Nanobody variants against a SUEL-type lectin domain-containing protein

The target was a SUEL-type lectin domain-containing protein from Nothobranchius.

Target sequence: MASGLLFLLLLGIGGNMFSEAVSPIDHLIVCEDSMAELKCPQDQGIHVYYAVYGRHDTTTCSFGRPPSQLQNVTCFSFTKLITKNCNGKYNCRITASNSEFGDPCVGTYKYLDVAYSCMYPL

Starting nanobody, with both chains numbered sequentially as shown: QLQLVETGGGLVKPGGSLRLSCVVSGFHILLRWNAWVRQAPGKELEWVSSILGVMDLIYYEDSVKGRFTISTDNAKNTLYLQMSSLKPEDTAVYYCARTRWRYGTDGFDHWGQGTQVTVSS

Every structure and binding outcome here was predicted from a modeled interface, not measured.

1. The mutation p.Met55Ile, in CDR2, came out far behind the starting design in the prediction. The binder's Met55 had rested against target Ile25, Tyr49 and Tyr50, but with isoleucine the nanobody could not be placed reliably. Both side chains are hydrophobic, so the loss suggested that shape mattered: methionine is long and flexible, whereas isoleucine branches close to the backbone.

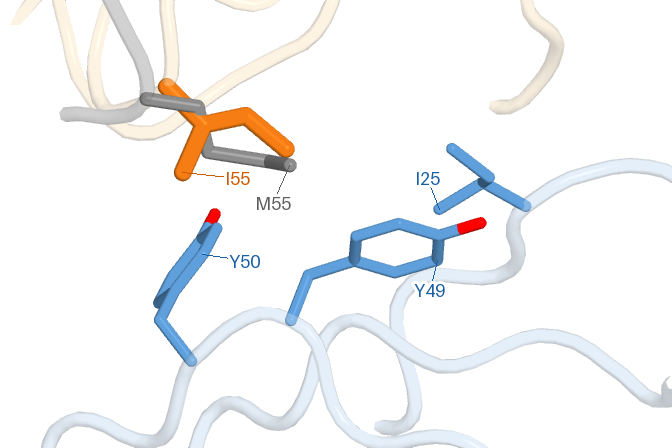
The mutation p.Met55Ile beside target Ile25, Tyr49 and Tyr50, with the old side chain gray, the new one orange and target residues blue. In every panel, a dashed line is a polar contact in that particular model; some don't hold up in repeat predictions, and the text doesn't count them.

2. With p.Tyr103Leu, in CDR3, the design fell far behind the start in the prediction. The binder's Tyr103 had held no consistent contact with the target, yet exchanging its ring for leucine left the binding geometry uncertain. The contacts did not explain this loss.

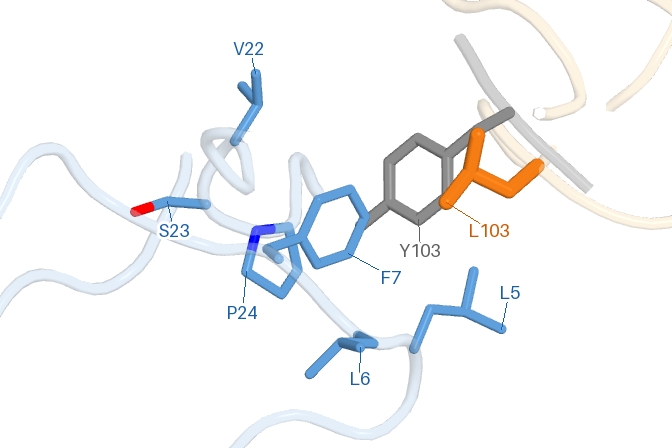
The mutation p.Tyr103Leu, shown with target Leu5 to Phe7 and Val22 to Pro24.

3. The CDR1 variant p.Phe27Met finished about level with the start in the prediction. Methionine lay against target Asp57, as phenylalanine had, so an aromatic ring seemed unnecessary there. The nanobody shifted, its Arg98 gaining a hydrogen bond to target Thr59 while its Leu30 left target Phe78. The start remained the running best.

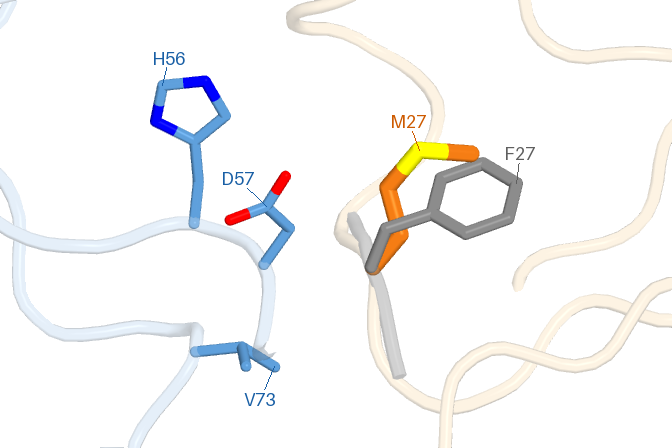
The mutation p.Phe27Met near target His56, Asp57 and Val73.

4. Combining p.His28Thr + p.Arg102Tyr + p.Tyr103Asp put the design behind the start in the prediction. In CDR1, His28 had shared a backbone hydrogen bond with target His56 and leaned on target Phe76. In CDR3, Arg102 had only grazed target Ser23, and Tyr103 had lacked a regular partner. The mutations made CDR3 more negative, but the modeled complex was too uncertain to interpret, and no single change could be blamed.

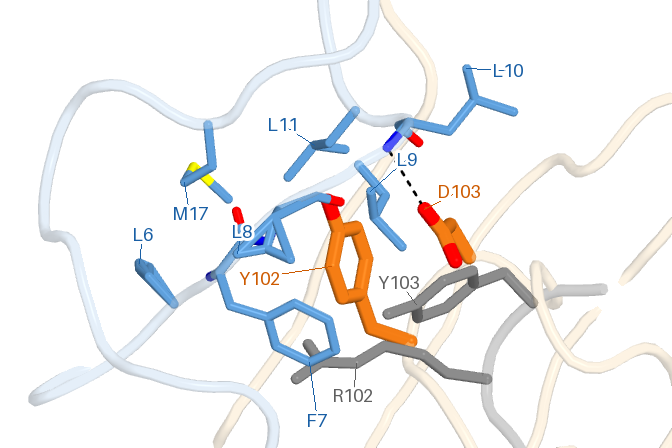
The mutations p.Arg102Tyr + p.Tyr103Asp with target Leu6 to Leu11 and Met17.

5. The variant p.Phe27Met + p.His28Thr + p.Asn34Thr, all in CDR1, came out ahead in the prediction and became the running best. The binder's Thr28 kept the backbone bond to target His56 and the contact with Phe76, and added a hydrogen bond to the backbone of target Val73, a role suited to its small, hydroxyl-bearing side chain. Binder Met27 stayed against target Asp57, while position 34 had no lasting contact before or after. As the nanobody moved, its Arg32 met target His56, its Arg98 bonded to target Thr59, and its Leu30 left target Phe78. The last two changes had also accompanied p.Phe27Met alone, without benefit. The new Thr28 bond was therefore a plausible contributor, although no variant isolated it.

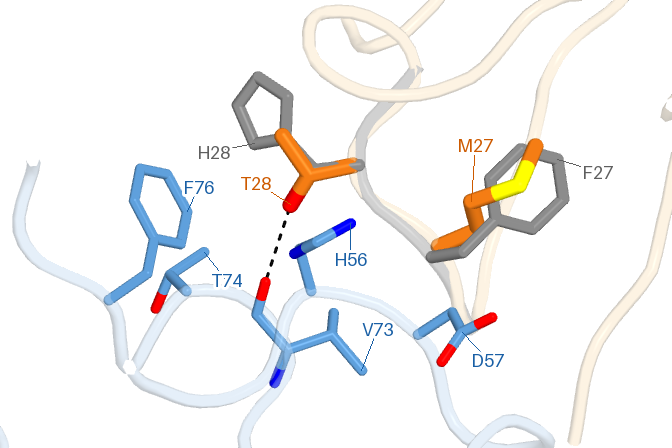
The mutations p.Phe27Met + p.His28Thr among target His56, Asp57, Val73, Thr74 and Phe76, with the old binder overlaid on the new pose.

6. In the prediction, p.Met27Phe + p.Leu31Tyr + p.Arg102Tyr landed far behind the new running best. Leu31, in CDR1, had nestled among target Val52, His56, Phe76 and Phe78. Binder Met27 had touched target Asp57, and binder Arg102 had bonded to the backbone of target Val22 and lain against Pro24. No dependable arrangement emerged for the variant. Crowding at position 31 was one possible cause, but the mutations could not be separated.

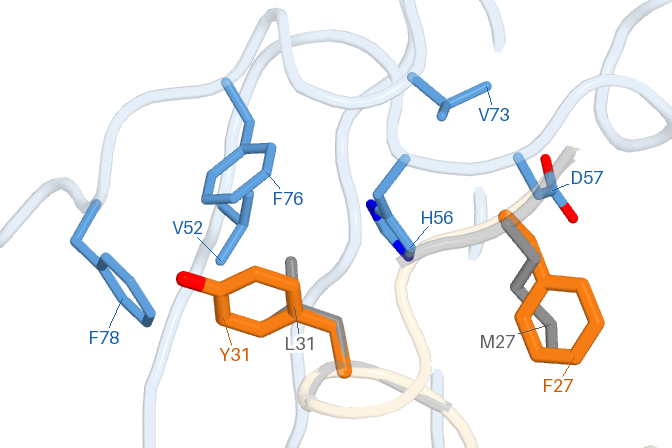
The mutations p.Met27Phe + p.Leu31Tyr, superimposed on the earlier design's pose, with target Val52, His56, Asp57, Val73, Phe76 and Phe78.

7. Shortening a CDR2 side chain with p.Val54Ala left the design behind the running best in the prediction. The binder's valine had spanned target Tyr50 and Phe78, whereas alanine reached only Tyr50. Valine's two methyl groups probably supplied the nonpolar bulk needed to touch both rings at once.

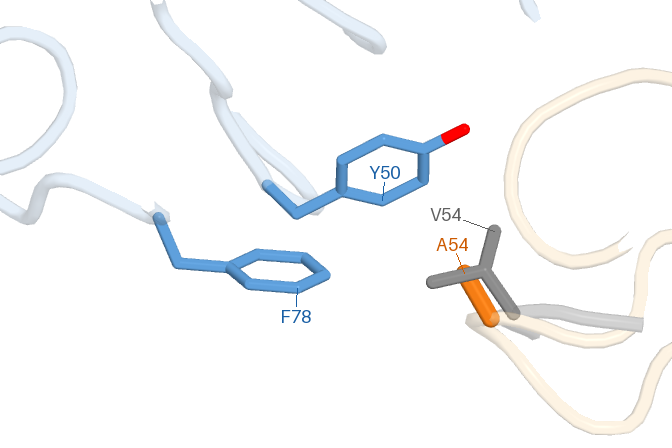
The mutation p.Val54Ala next to target Tyr50 and Phe78.

8. The variant p.Met55Phe came out far behind in the prediction. The fit of binder Met55 against target Ile25, Tyr49 and Tyr50 gave way to an uncertain placement. Aromatic rings often sit well beside tyrosines, but this rigid one, like the branched isoleucine, apparently could not follow the surface as methionine did.

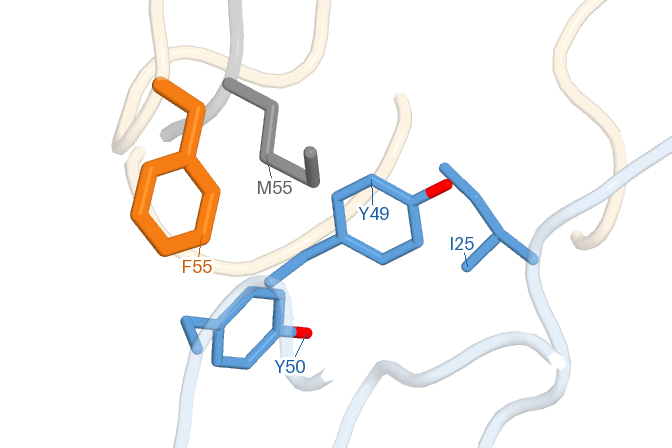
The mutation p.Met55Phe alongside target Ile25, Tyr49 and Tyr50.

9. The prediction placed p.Leu31Ser far behind the running best. The binder's leucine had occupied the largely nonpolar patch formed by target Val52, His56, Phe76 and Phe78, and with serine no trustworthy complex was obtained. A short, polar side chain presumably left that patch poorly covered.

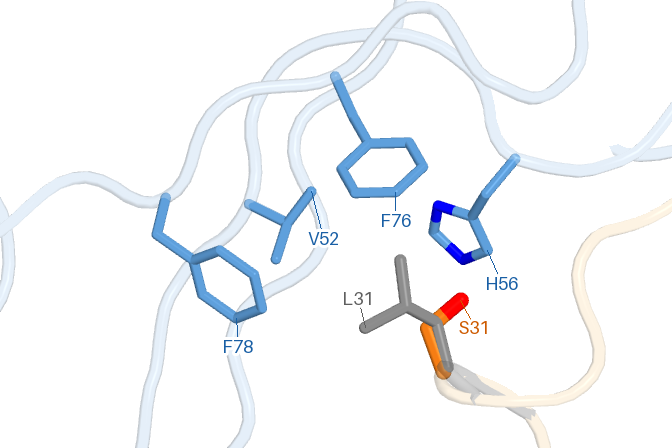
The mutation p.Leu31Ser, overlaid on the earlier design's pose, with target Val52, His56, Phe76 and Phe78.

10. With p.Thr105Arg, in CDR3, the design came out far ahead in the prediction, and the mutation joined the running best. Neither threonine nor arginine at this position held a consistent contact with the target. The nanobody did settle differently, bringing its Arg102 against target Asp26, an acidic partner suited to a basic side chain. The benefit may thus have been indirect, through loop shape or charge, since the mutated residue's own contacts did not account for it.

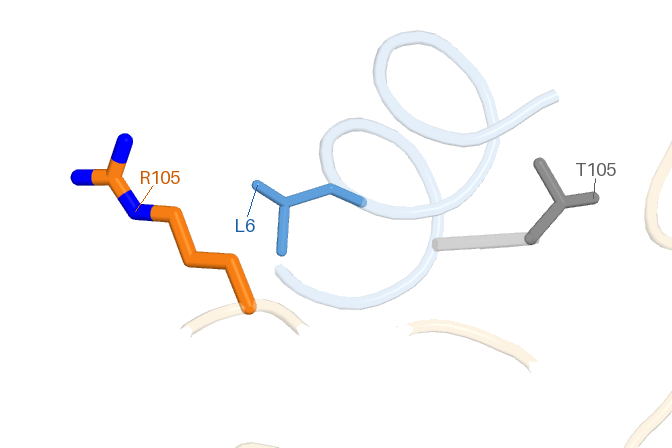
The mutation p.Thr105Arg and target Leu6, with the old binder superimposed on the new pose.

11. The combination p.Met27Phe + p.Leu31Phe + p.Tyr103Arg ended far behind the updated running best in the prediction. Binder Met27 had adjoined target Asp57, binder Leu31 had sat among target Val52, His56, Phe76 and Phe78, and binder Tyr103 had had no stable partner. The variant's placement was too doubtful to assign new contacts. Losing the leucine was a reasonable suspect, though the other mutations may have contributed.

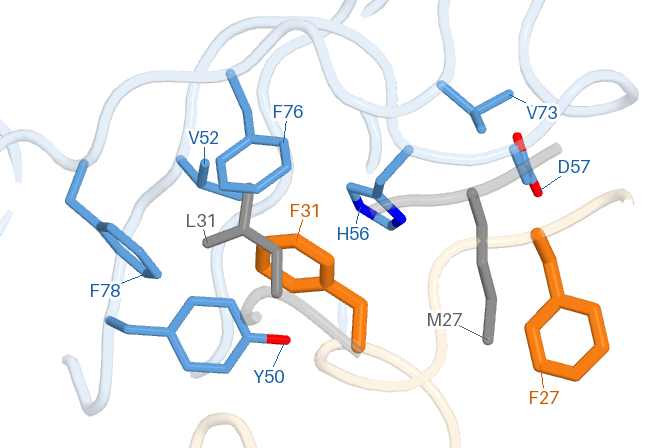
The mutations p.Met27Phe + p.Leu31Phe near target Tyr50, Val52, His56, Asp57, Val73, Phe76 and Phe78.

12. On its own, p.Leu31Tyr fell far behind in the prediction. Where the binder's leucine had fitted against target Val52, His56, Phe76 and Phe78, tyrosine yielded no well-defined binding mode. This mutation was thus sufficient for a large loss, perhaps because its long ring and polar hydroxyl were hard to accommodate in the patch.

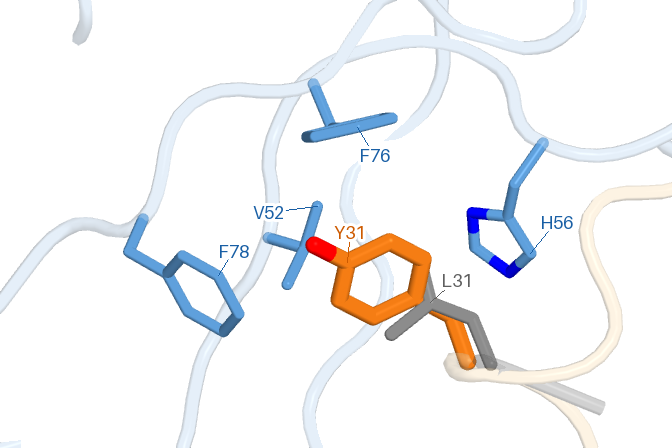
The mutation p.Leu31Tyr amid target Val52, His56, Phe76 and Phe78.

13. The CDR2 mutation p.Tyr59Leu came out roughly even with the running best in the prediction and was not kept. Neither side chain engaged the target consistently, although the nanobody's position changed. In this background, binder position 59 seemed to matter little.

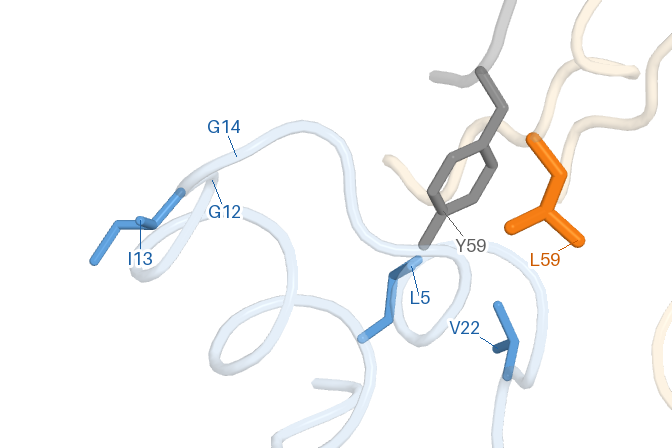
The mutation p.Tyr59Leu, shown with target Leu5, Gly12, Ile13, Gly14 and Val22.

14. For p.Arg100Leu, in CDR3, the prediction was essentially a tie, and the running best stood. Binder position 100 lacked a persistent contact with either side chain. A shift brought binder Phe108 onto target Leu11 and binder Trp111 onto target Phe7, so additional hydrophobic contacts did not by themselves mean stronger predicted binding.

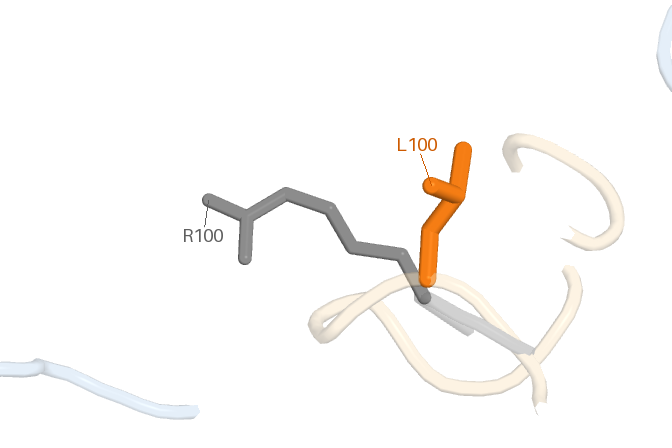
The mutation p.Arg100Leu, with the old binder overlaid on the new pose and no target residue near enough to draw.

15. Together, p.Leu31Phe + p.Arg102Tyr + p.Tyr103Arg came out far behind in the prediction. Binder Phe31 retained the leucine's partners and also reached target Tyr50. In CDR3, however, Tyr102 only brushed target Val22, where arginine had lain against target Asp26, and Arg103 merely skimmed target Ser19. The nanobody shifted, its Gly26 losing backbone hydrogen bonding to target Thr58 and its Thr28 leaving target Phe76. The larger ring may have displaced CDR1, but its effect could not be separated from the CDR3 changes.

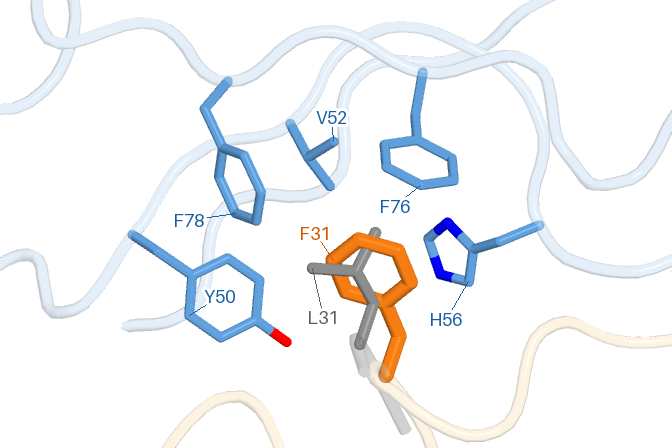
The mutation p.Leu31Phe among target Tyr50, Val52, His56, Phe76 and Phe78.

16. Removing a CDR3 side chain with p.Trp101Gly moved the design ahead in the prediction, making it the running best. The tryptophan had made no sustained contact, and glycine only grazed target Ile25. In the adjusted complex, binder Tyr59 met target Val22, and binder Arg100 lay along target His27 and Ile29. Glycine's small size and backbone freedom may have let other residues approach the target.

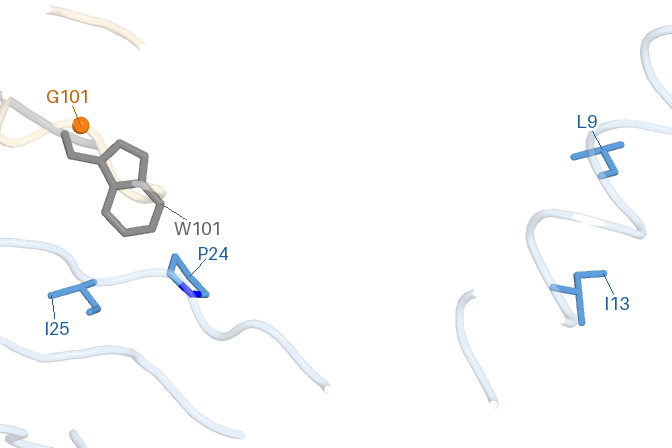
The mutation p.Trp101Gly with target Leu9, Ile13, Pro24 and Ile25.

17. The variant p.Leu31Trp dropped far behind that running best in the prediction. The binder's tryptophan kept target Val52, His56 and Phe76 and gained Tyr50, but lost Phe78. Binder Thr28 also parted from target Phe76 and binder Val54 from target Phe78, although binder Leu57 picked up target Ile25. The bulky indole appeared to disrupt the packing around it.

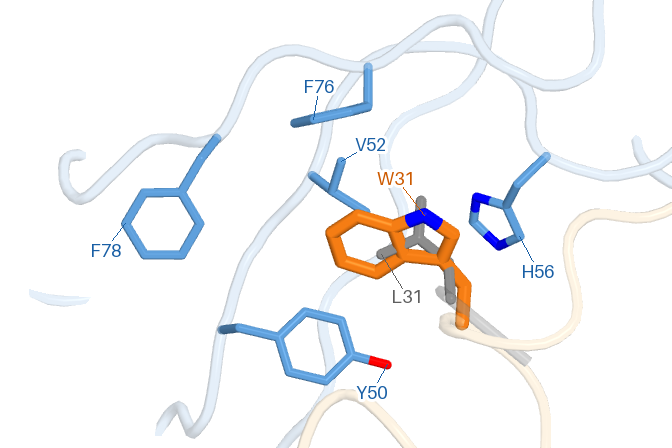
The mutation p.Leu31Trp beside target Tyr50, Val52, His56, Phe76 and Phe78.

18. With p.Met55Tyr, the design came out far behind in the prediction. The binder's tyrosine still touched target Tyr49 and Tyr50 but gave up methionine's contact with Ile25. A salt bridge appeared between binder Arg100 and target Asp57 without making up the difference. As with isoleucine and phenylalanine, the likely problem was a side chain less adaptable than methionine.

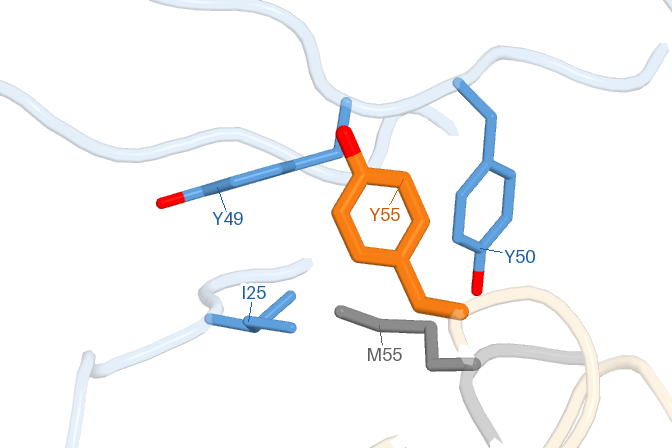
The mutation p.Met55Tyr next to target Ile25, Tyr49 and Tyr50.

The best design overall was variant 16, carrying p.Phe27Met + p.His28Thr + p.Asn34Thr + p.Trp101Gly + p.Thr105Arg. It came out far ahead of the start in the prediction, and its interface was modeled with confidence.

Final sequence: QLQLVETGGGLVKPGGSLRLSCVVSGMTILLRWTAWVRQAPGKELEWVSSILGVMDLIYYEDSVKGRFTISTDNAKNTLYLQMSSLKPEDTAVYYCARTRGRYGRDGFDHWGQGTQVTVSS

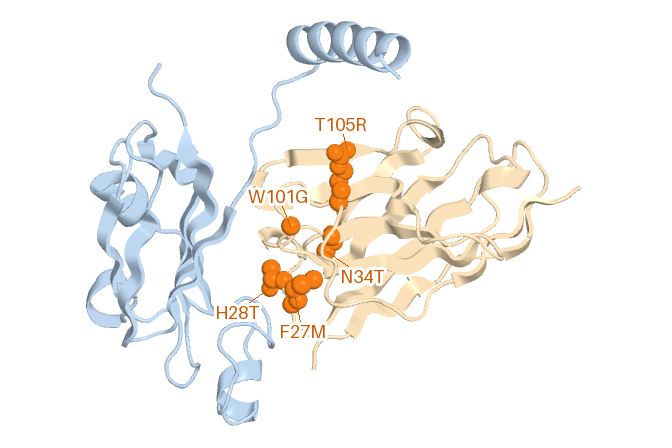
The whole final complex, with the target pale blue, the binder pale orange and the side chains that differ from the start as orange spheres.

The predictions favored closely fitted hydrophobic side chains against the target's aromatic strands. Binder Leu31 covered target Val52, His56, Phe76 and Phe78, binder Val54 bridged target Tyr50 and Phe78, and binder Met55 lay across target Ile25, Tyr49 and Tyr50. These sites appeared to need, respectively, a medium aliphatic residue, more bulk than alanine, and a flexible, unbranched chain.

Along the target loop from His56 to Thr60, the favored design relied largely on polar contacts. Binder Gly26 and Thr28 made backbone hydrogen bonds with target Thr58 and His56, respectively, and Thr28 also bonded to target Val73. Binder Arg32, initially paired with target Asp113, joined binder Arg98 in forming salt bridges to target Asp57. In CDR3, Arg100 touched target His27 and Ile29 and bonded to Thr60, Arg102 paired its backbone with target Ile25 and its charge with Asp26, and Tyr103 rested on target Val22 and Pro24. The predictions preferred glycine at binder position 101 and arginine at 105, probably for indirect reasons.

The changes to avoid in the binder, according to the predictions, were serine or aromatic rings at 31, alanine at 54, isoleucine or aromatic rings at 55, and leucine at 103. Every variant that replaced binder Arg102 also fell behind, though always in company with other mutations.